# A minibinder against the aspartate carbamoyltransferase regulatory chain

Target, a bacterial aspartate carbamoyltransferase regulatory chain: MIKTRSVSAIDNGIVIDHIPAGQSLNIMRLLHVVNSKQRVTLGLNLRSTSLKLKDLIKIENRLLTPQEIEHVAIFAPGATISRIENFKVSEKFSCELPKTIRDVLVCPNQNCINHIESKGYFKLEGSSTQVKLRCFYCEKQFDRDQVEEICL

Starting binder, 91 residues: QTASEKNIALLDVLHDFASILPIPVTFDLDFGEINEIREGDILREAGETALDILLRAAEESAEDEEALERARRFAESLRRDVERVAAELDQ

The site centred on a target strand, where Val40, Leu42 and Leu44 formed backbone hydrogen bonds with the binder's single strand. Beside it, target Leu25, Met28, Val33 and Val34 made a hydrophobic patch, bordered by Arg29, that met the binder's first two helices. The target's N-terminal tail ran along the binder's strand and third helix.

All structures and binding changes here were predicted by computation, and none was observed experimentally. Each variant was made from the best binder up to that point, called the parent, and compared with it.

## The strand and the adjoining patch

For Phe27Leu/Leu29Asn, predicted binding weakened relative to the parent. Both binder positions had paired with the target strand, with Phe27 resting on target Leu44 and Leu29 on target Ile2. The variant could not be placed reliably. A smaller side chain and a polar one may have removed hydrophobic cover from the pairing.

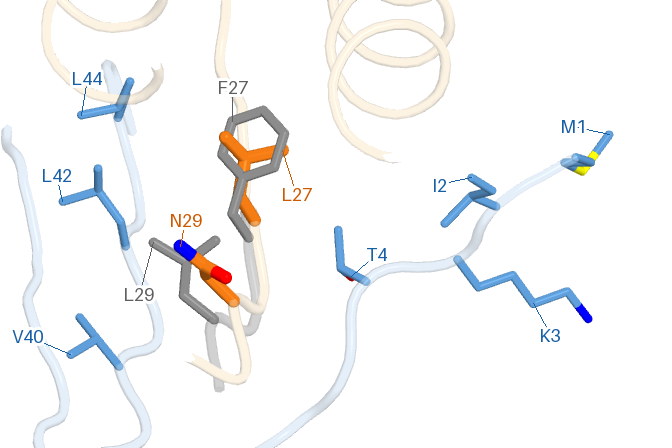
Phe27Leu/Leu29Asn, with old side chains in gray, new ones in orange and target residues, including Ile2, Val40, Leu42 and Leu44, in blue. Throughout, dashed lines are the polar contacts of just the one model drawn; the description keeps to bonds found in a majority of the models.

With Phe31Asn/Ile53Leu built in, the binder was predicted to be a looser partner. Its second-helix Phe31 had lain against target Met28, Val33, Val34 and Val40, and its third-helix Ile53 against target Thr4. No dependable complex emerged. A small amide probably suited that nonpolar patch poorly, though neither edit was tested alone.

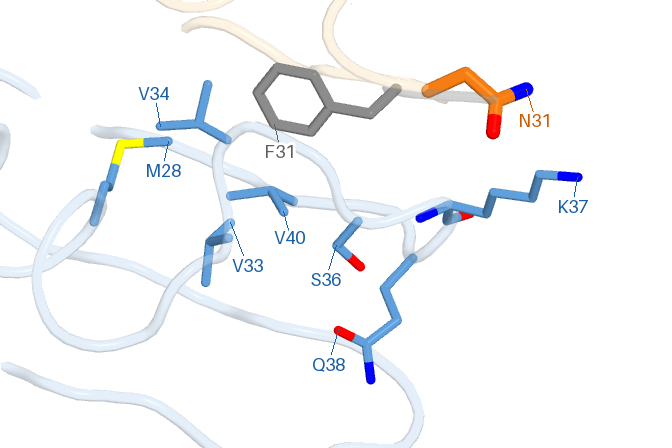
Phe31Asn beside target Met28, Val33, Val34 and Val40.

Against the parent, Asp28Asn/Thr49Glu won on predicted affinity by a wide margin. On the binder strand, Asn28 kept the backbone bond to target Lys3 and exchanged a salt bridge with target Arg39 for hydrogen bonds to the target's Thr41 and Arg5 backbone. Binder Asp30 took over that salt bridge and also paired with target Met1. Third-helix Glu49 only grazed the tail, so the likelier explanation was that asparagine can donate hydrogen bonds where aspartate cannot, although the edits were not separated. Both were carried forward.

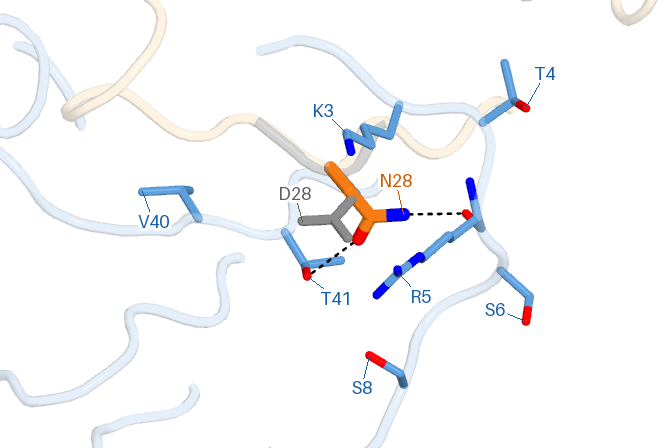
Asp28Asn among target Lys3, Thr4, Arg5 and Thr41.

Carrying Leu11Ala/Leu21Ala, the binder formed a much weaker modelled interaction than the parent. In its first helix, Leu11 had contacted target Met28 and Val34, whereas alanine only brushed target Leu25 and Arg29. Binder position 21 scarcely reached target Asn45 in either form, and binder Asp30 lost its bond to target Met1. Poorer filling of the hydrophobic patch was a plausible cause.

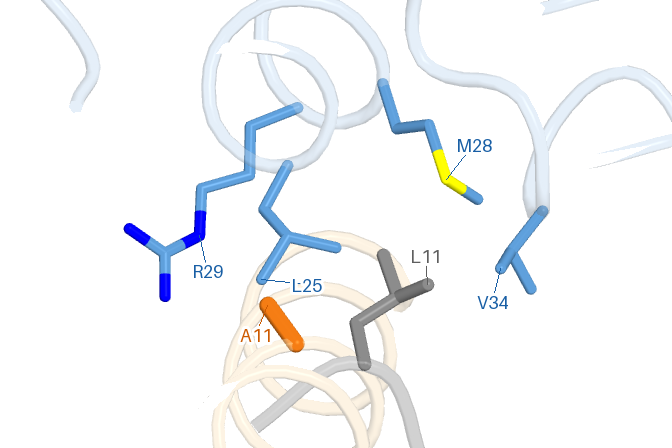
Leu11Ala facing target Leu25, Met28, Arg29 and Val34.

Leu11Met/Phe27Glu, compared with the parent, was predicted to reduce affinity sharply. Binder Leu11 had covered target Met28 and Val34, while Phe27 had touched target Ile2 and paired with target Leu42. The new binding arrangement was uncertain, but a carboxylate in that nonpolar setting would probably have been costly.

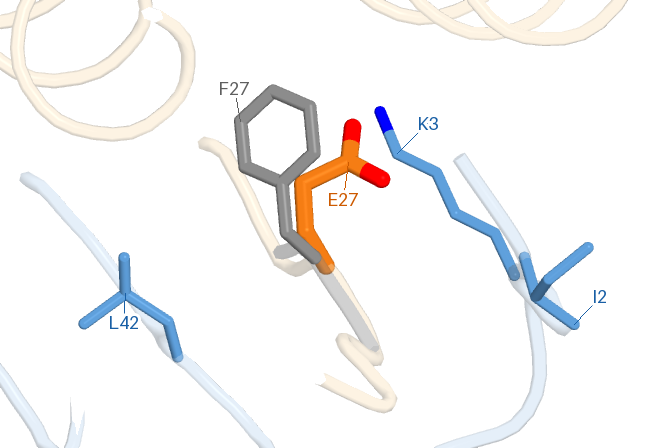
Phe27Glu near target Ile2, Lys3 and Leu42.

For Thr26Glu/Leu29Glu, computed binding fell far below the parent's. The original strand side chains had met target Val7 and Ile2, respectively. No reliable structure showed where the glutamates went, though both put charge at positions that had faced hydrocarbon.

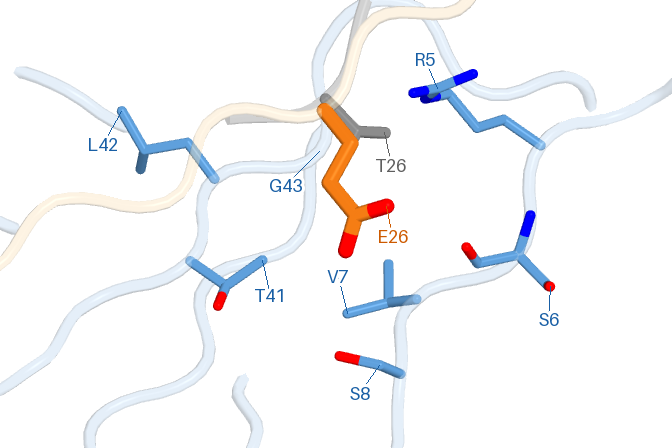
Thr26Glu with target Arg5, Ser6, Val7 and Thr41.

With Phe27Val/Asn28Pro introduced, the target was expected to find the binder a far looser partner. These binder residues had made backbone bonds to target Leu42 and Lys3, and the variant had no convincing placement. Proline lacks a backbone NH and may have broken the pairing, while valine offered less surface than phenylalanine.

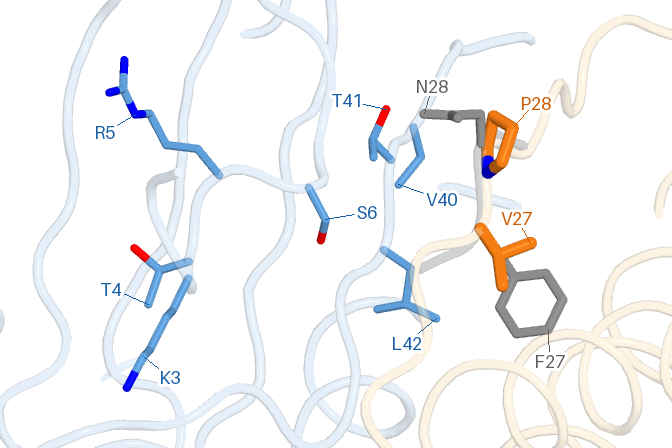
Phe27Val/Asn28Pro beside target Lys3, Arg5, Thr41 and Leu42.

Against the parent, Leu11Met/Asn28Gln lost heavily on predicted affinity. Binder Asn28 had linked the target's tail to its Thr41, and the new contacts could not be established. Glutamine's extra methylene may have misplaced the amide. However, Leu11Met, facing the hydrophobic patch, had now appeared in two large losses and could also have been responsible.

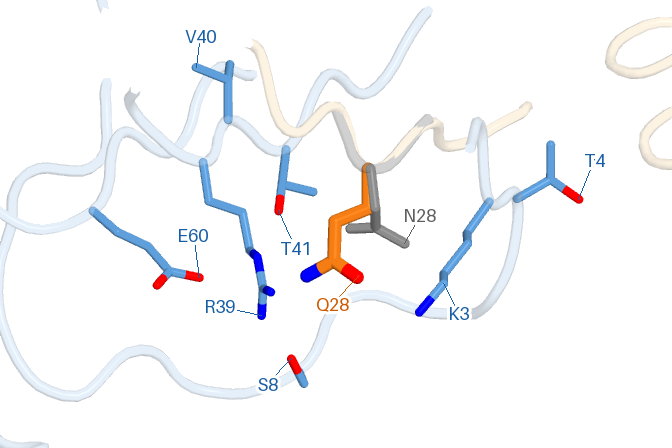
Asn28Gln near target Lys3, Thr4, Arg39 and Thr41.

## The helices around the strand

Carrying Asp12Trp/Phe31Met, the binder formed a stronger predicted interaction than the parent. Its first-helix position 12 gave up a salt bridge with target Arg29 and instead laid an indole against target Leu25 and Arg29. Binder Met31 touched target Val34 and Gln38, covering less of the patch than phenylalanine but keeping the backbone bond to that glutamine. The added packing at position 12 may have outweighed those losses. This variant became the parent.

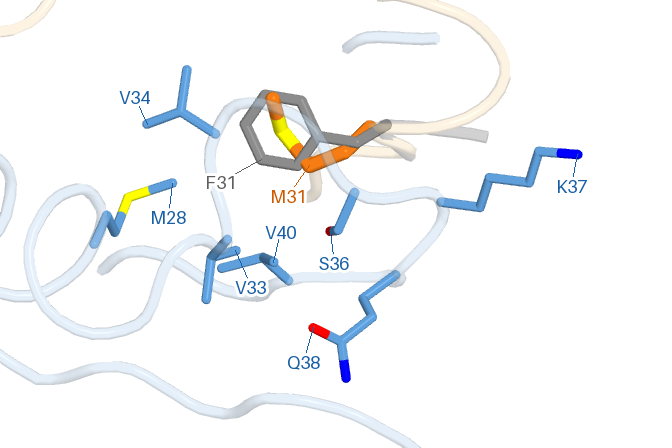
Phe31Met among target Met28, Val34, Gln38 and Val40.

Asn7Trp/Ala46Ile was predicted to reduce affinity compared with the new parent. Both positions, in the first and third helices, had made little contact. Binder Trp7 now reached target Ile2, and Ile46 met target Met1 and Ile2, but binder Glu33 and Ile37 lost their hold on that methionine. The extra bulk may have displaced existing packing around the tail.

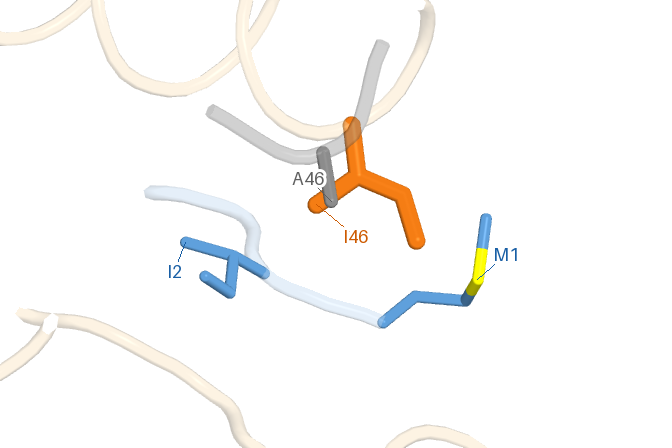
Ala46Ile next to target Met1 and Ile2.

## The strand ends and the target's tail

For Pro22Glu/Thr26Val, predicted binding improved on the parent. Both positions had previously only skimmed the target. Glu22, in the loop before the binder strand, settled against target Leu53, and Val26 against target Arg5, Ser6 and Val7. Binder Gly32 gained a backbone bond to target Ser36, although binder Arg56 came near the like-charged target Arg5. Replacing threonine's hydroxyl with a methyl may have fitted the tail better, but either edit could have contributed. Both were carried forward.

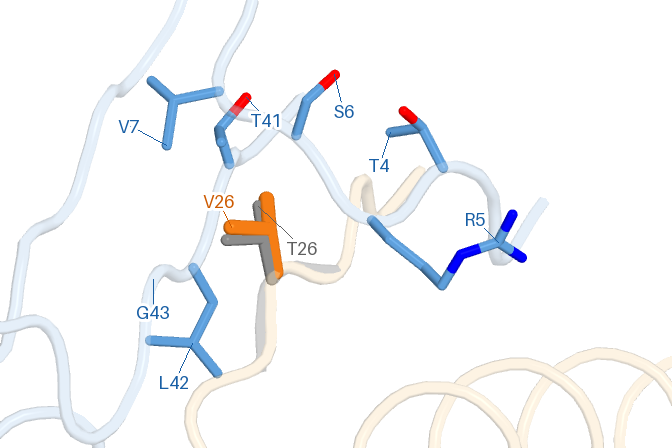
Thr26Val alongside target Arg5, Ser6 and Val7.

With Ile37Val/Glu49Ser built in, the binder was expected to be an essentially unchanged partner. Its loop residue 37 still contacted target Met1, and Ser49 made a hydrogen bond to the backbone of target Ile2, which glutamate had hardly reached. That bond brought no evident net benefit, and the parent was retained.

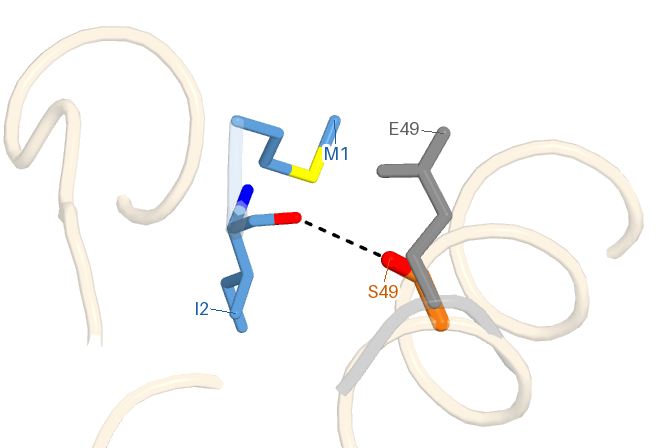
Glu49Ser near target Met1 and Ile2.

Against the parent, Asp30Glu/Glu33Arg lost greatly on computed affinity. Binder Asp30, at the strand's end, had paired with target Met1 and formed the salt bridge to target Arg39, while Glu33 had leaned on target Met1. The complex could not be modelled with confidence. A longer acid may have upset the bridge, and the new arginine may have been repelled by target Lys37 and Arg39.

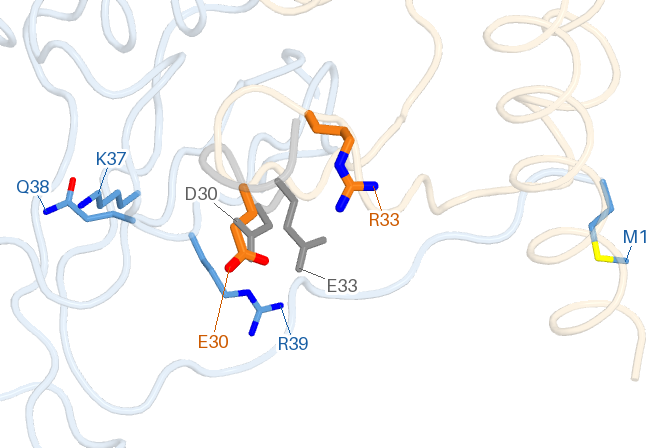
Asp30Glu/Glu33Arg with target Met1, Lys37, Gln38 and Arg39.

Carrying Ile23Tyr/Val26Thr, the binder formed a far weaker predicted interaction than the parent. Its loop residue 23 kept a backbone bond to target Asn45, but Thr26 lost valine's close fit against the tail. Binder His15 also left target Leu44, and Gly32 lost its bond to target Ser36. This reversal of earlier gains supported valine at position 26, although tyrosine may have added its own cost.

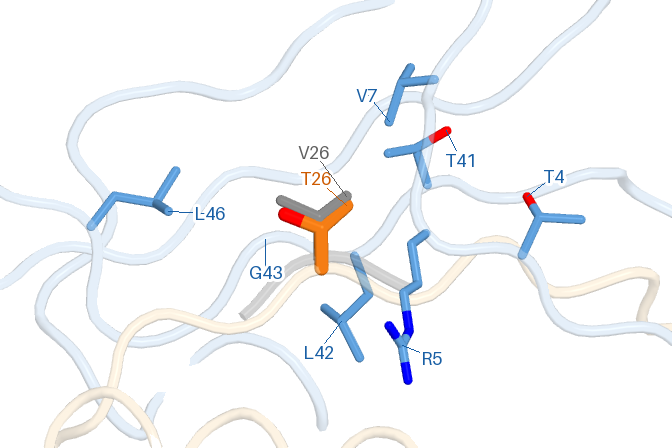
Val26Thr beside target Arg5, Val7, Thr41 and Leu42.

Ile23Asp/Leu29Tyr, compared with the parent, was predicted to cut affinity severely. Binder Ile23 had bonded through its backbone to target Asn45, and Leu29 had sat against target Ile2 and Leu42. No trustworthy arrangement was found. Tyrosine may have been too large or polar there, consistent with the losses involving Asn29 and Glu29.

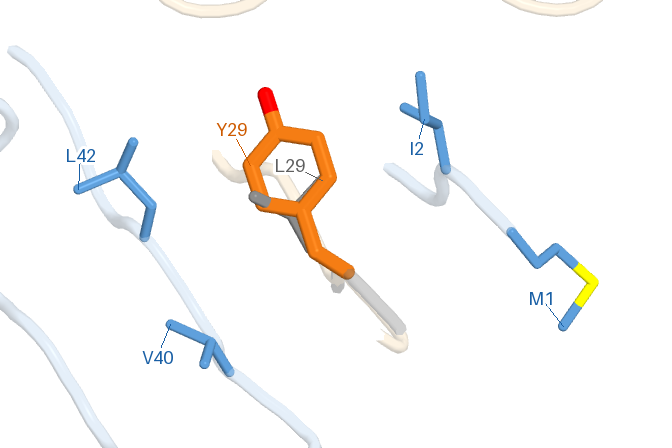
Leu29Tyr among target Met1, Ile2, Val40 and Leu42.

## The rim at target Arg29

For Trp12Tyr/Ile42Val, predicted binding was about level with the parent. Binder Tyr12 kept the packing against target Leu25 and Arg29 and added a hydrogen bond to the latter, but no longer reached target Val34. Third-helix position 42 remained at the fringe of target Met1. Either aromatic ring appeared to suit the rim, and the parent was retained.

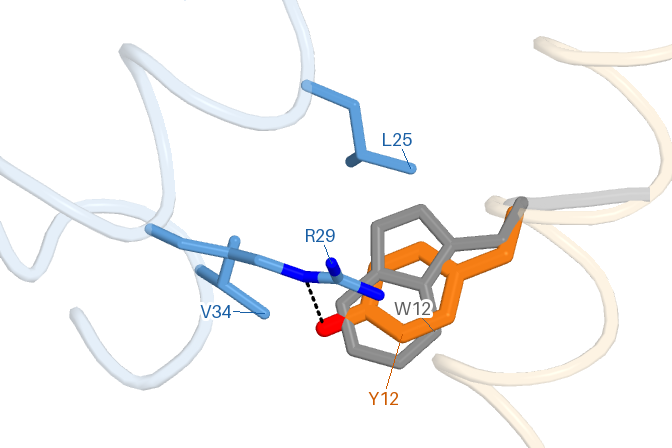
Trp12Tyr facing target Leu25, Arg29 and Val34.

## The whole interface

The best design carried Asp12Trp/Pro22Glu/Thr26Val/Asp28Asn/Phe31Met/Thr49Glu. It was predicted to bind far better than the starting binder, and its interface was modelled with confidence.

Best design: QTASEKNIALLWVLHDFASILEIPVVFNLDMGEINEIREGDILREAGEEALDILLRAAEESAEDEEALERARRFAESLRRDVERVAAELDQ

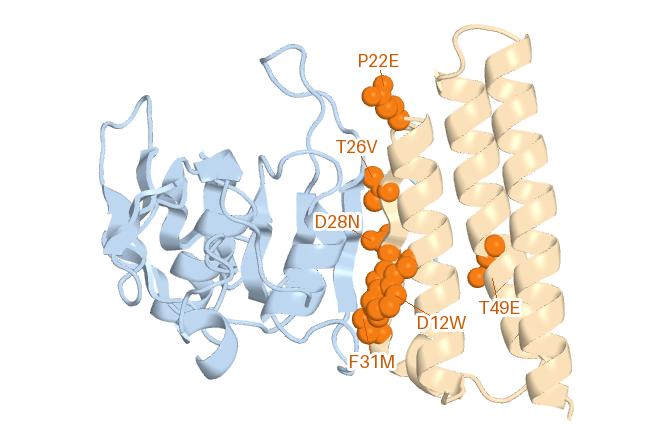
The final complex, with the target in pale blue, the binder in pale orange and side chains that differ from the start as orange spheres.

The predictions favored a binder strand paired with both the target's Val40 to Leu44 strand and its N-terminal tail. Because edits came in pairs, the preferences at single positions remain inferences. Along the binder strand, they pointed to a small nonpolar valine at 26, phenylalanine at 27 and leucine at 29 for hydrophobic cover, asparagine at 28 to bridge the target's tail and Thr41, and aspartate at 30 for target Arg39. Over the neighbouring patch, they favored binder leucine at 11, an aromatic ring at 12 and a sizeable nonpolar residue such as methionine at 31.

The predictions disfavored variants with polar or charged residues at binder positions 27 and 29, proline in the strand, longer side chains at 28 or 30, alanine at 11, asparagine at 31 or arginine at 33. Added bulk around target Met1 and Ile2 was also disfavored, even though it made new contacts.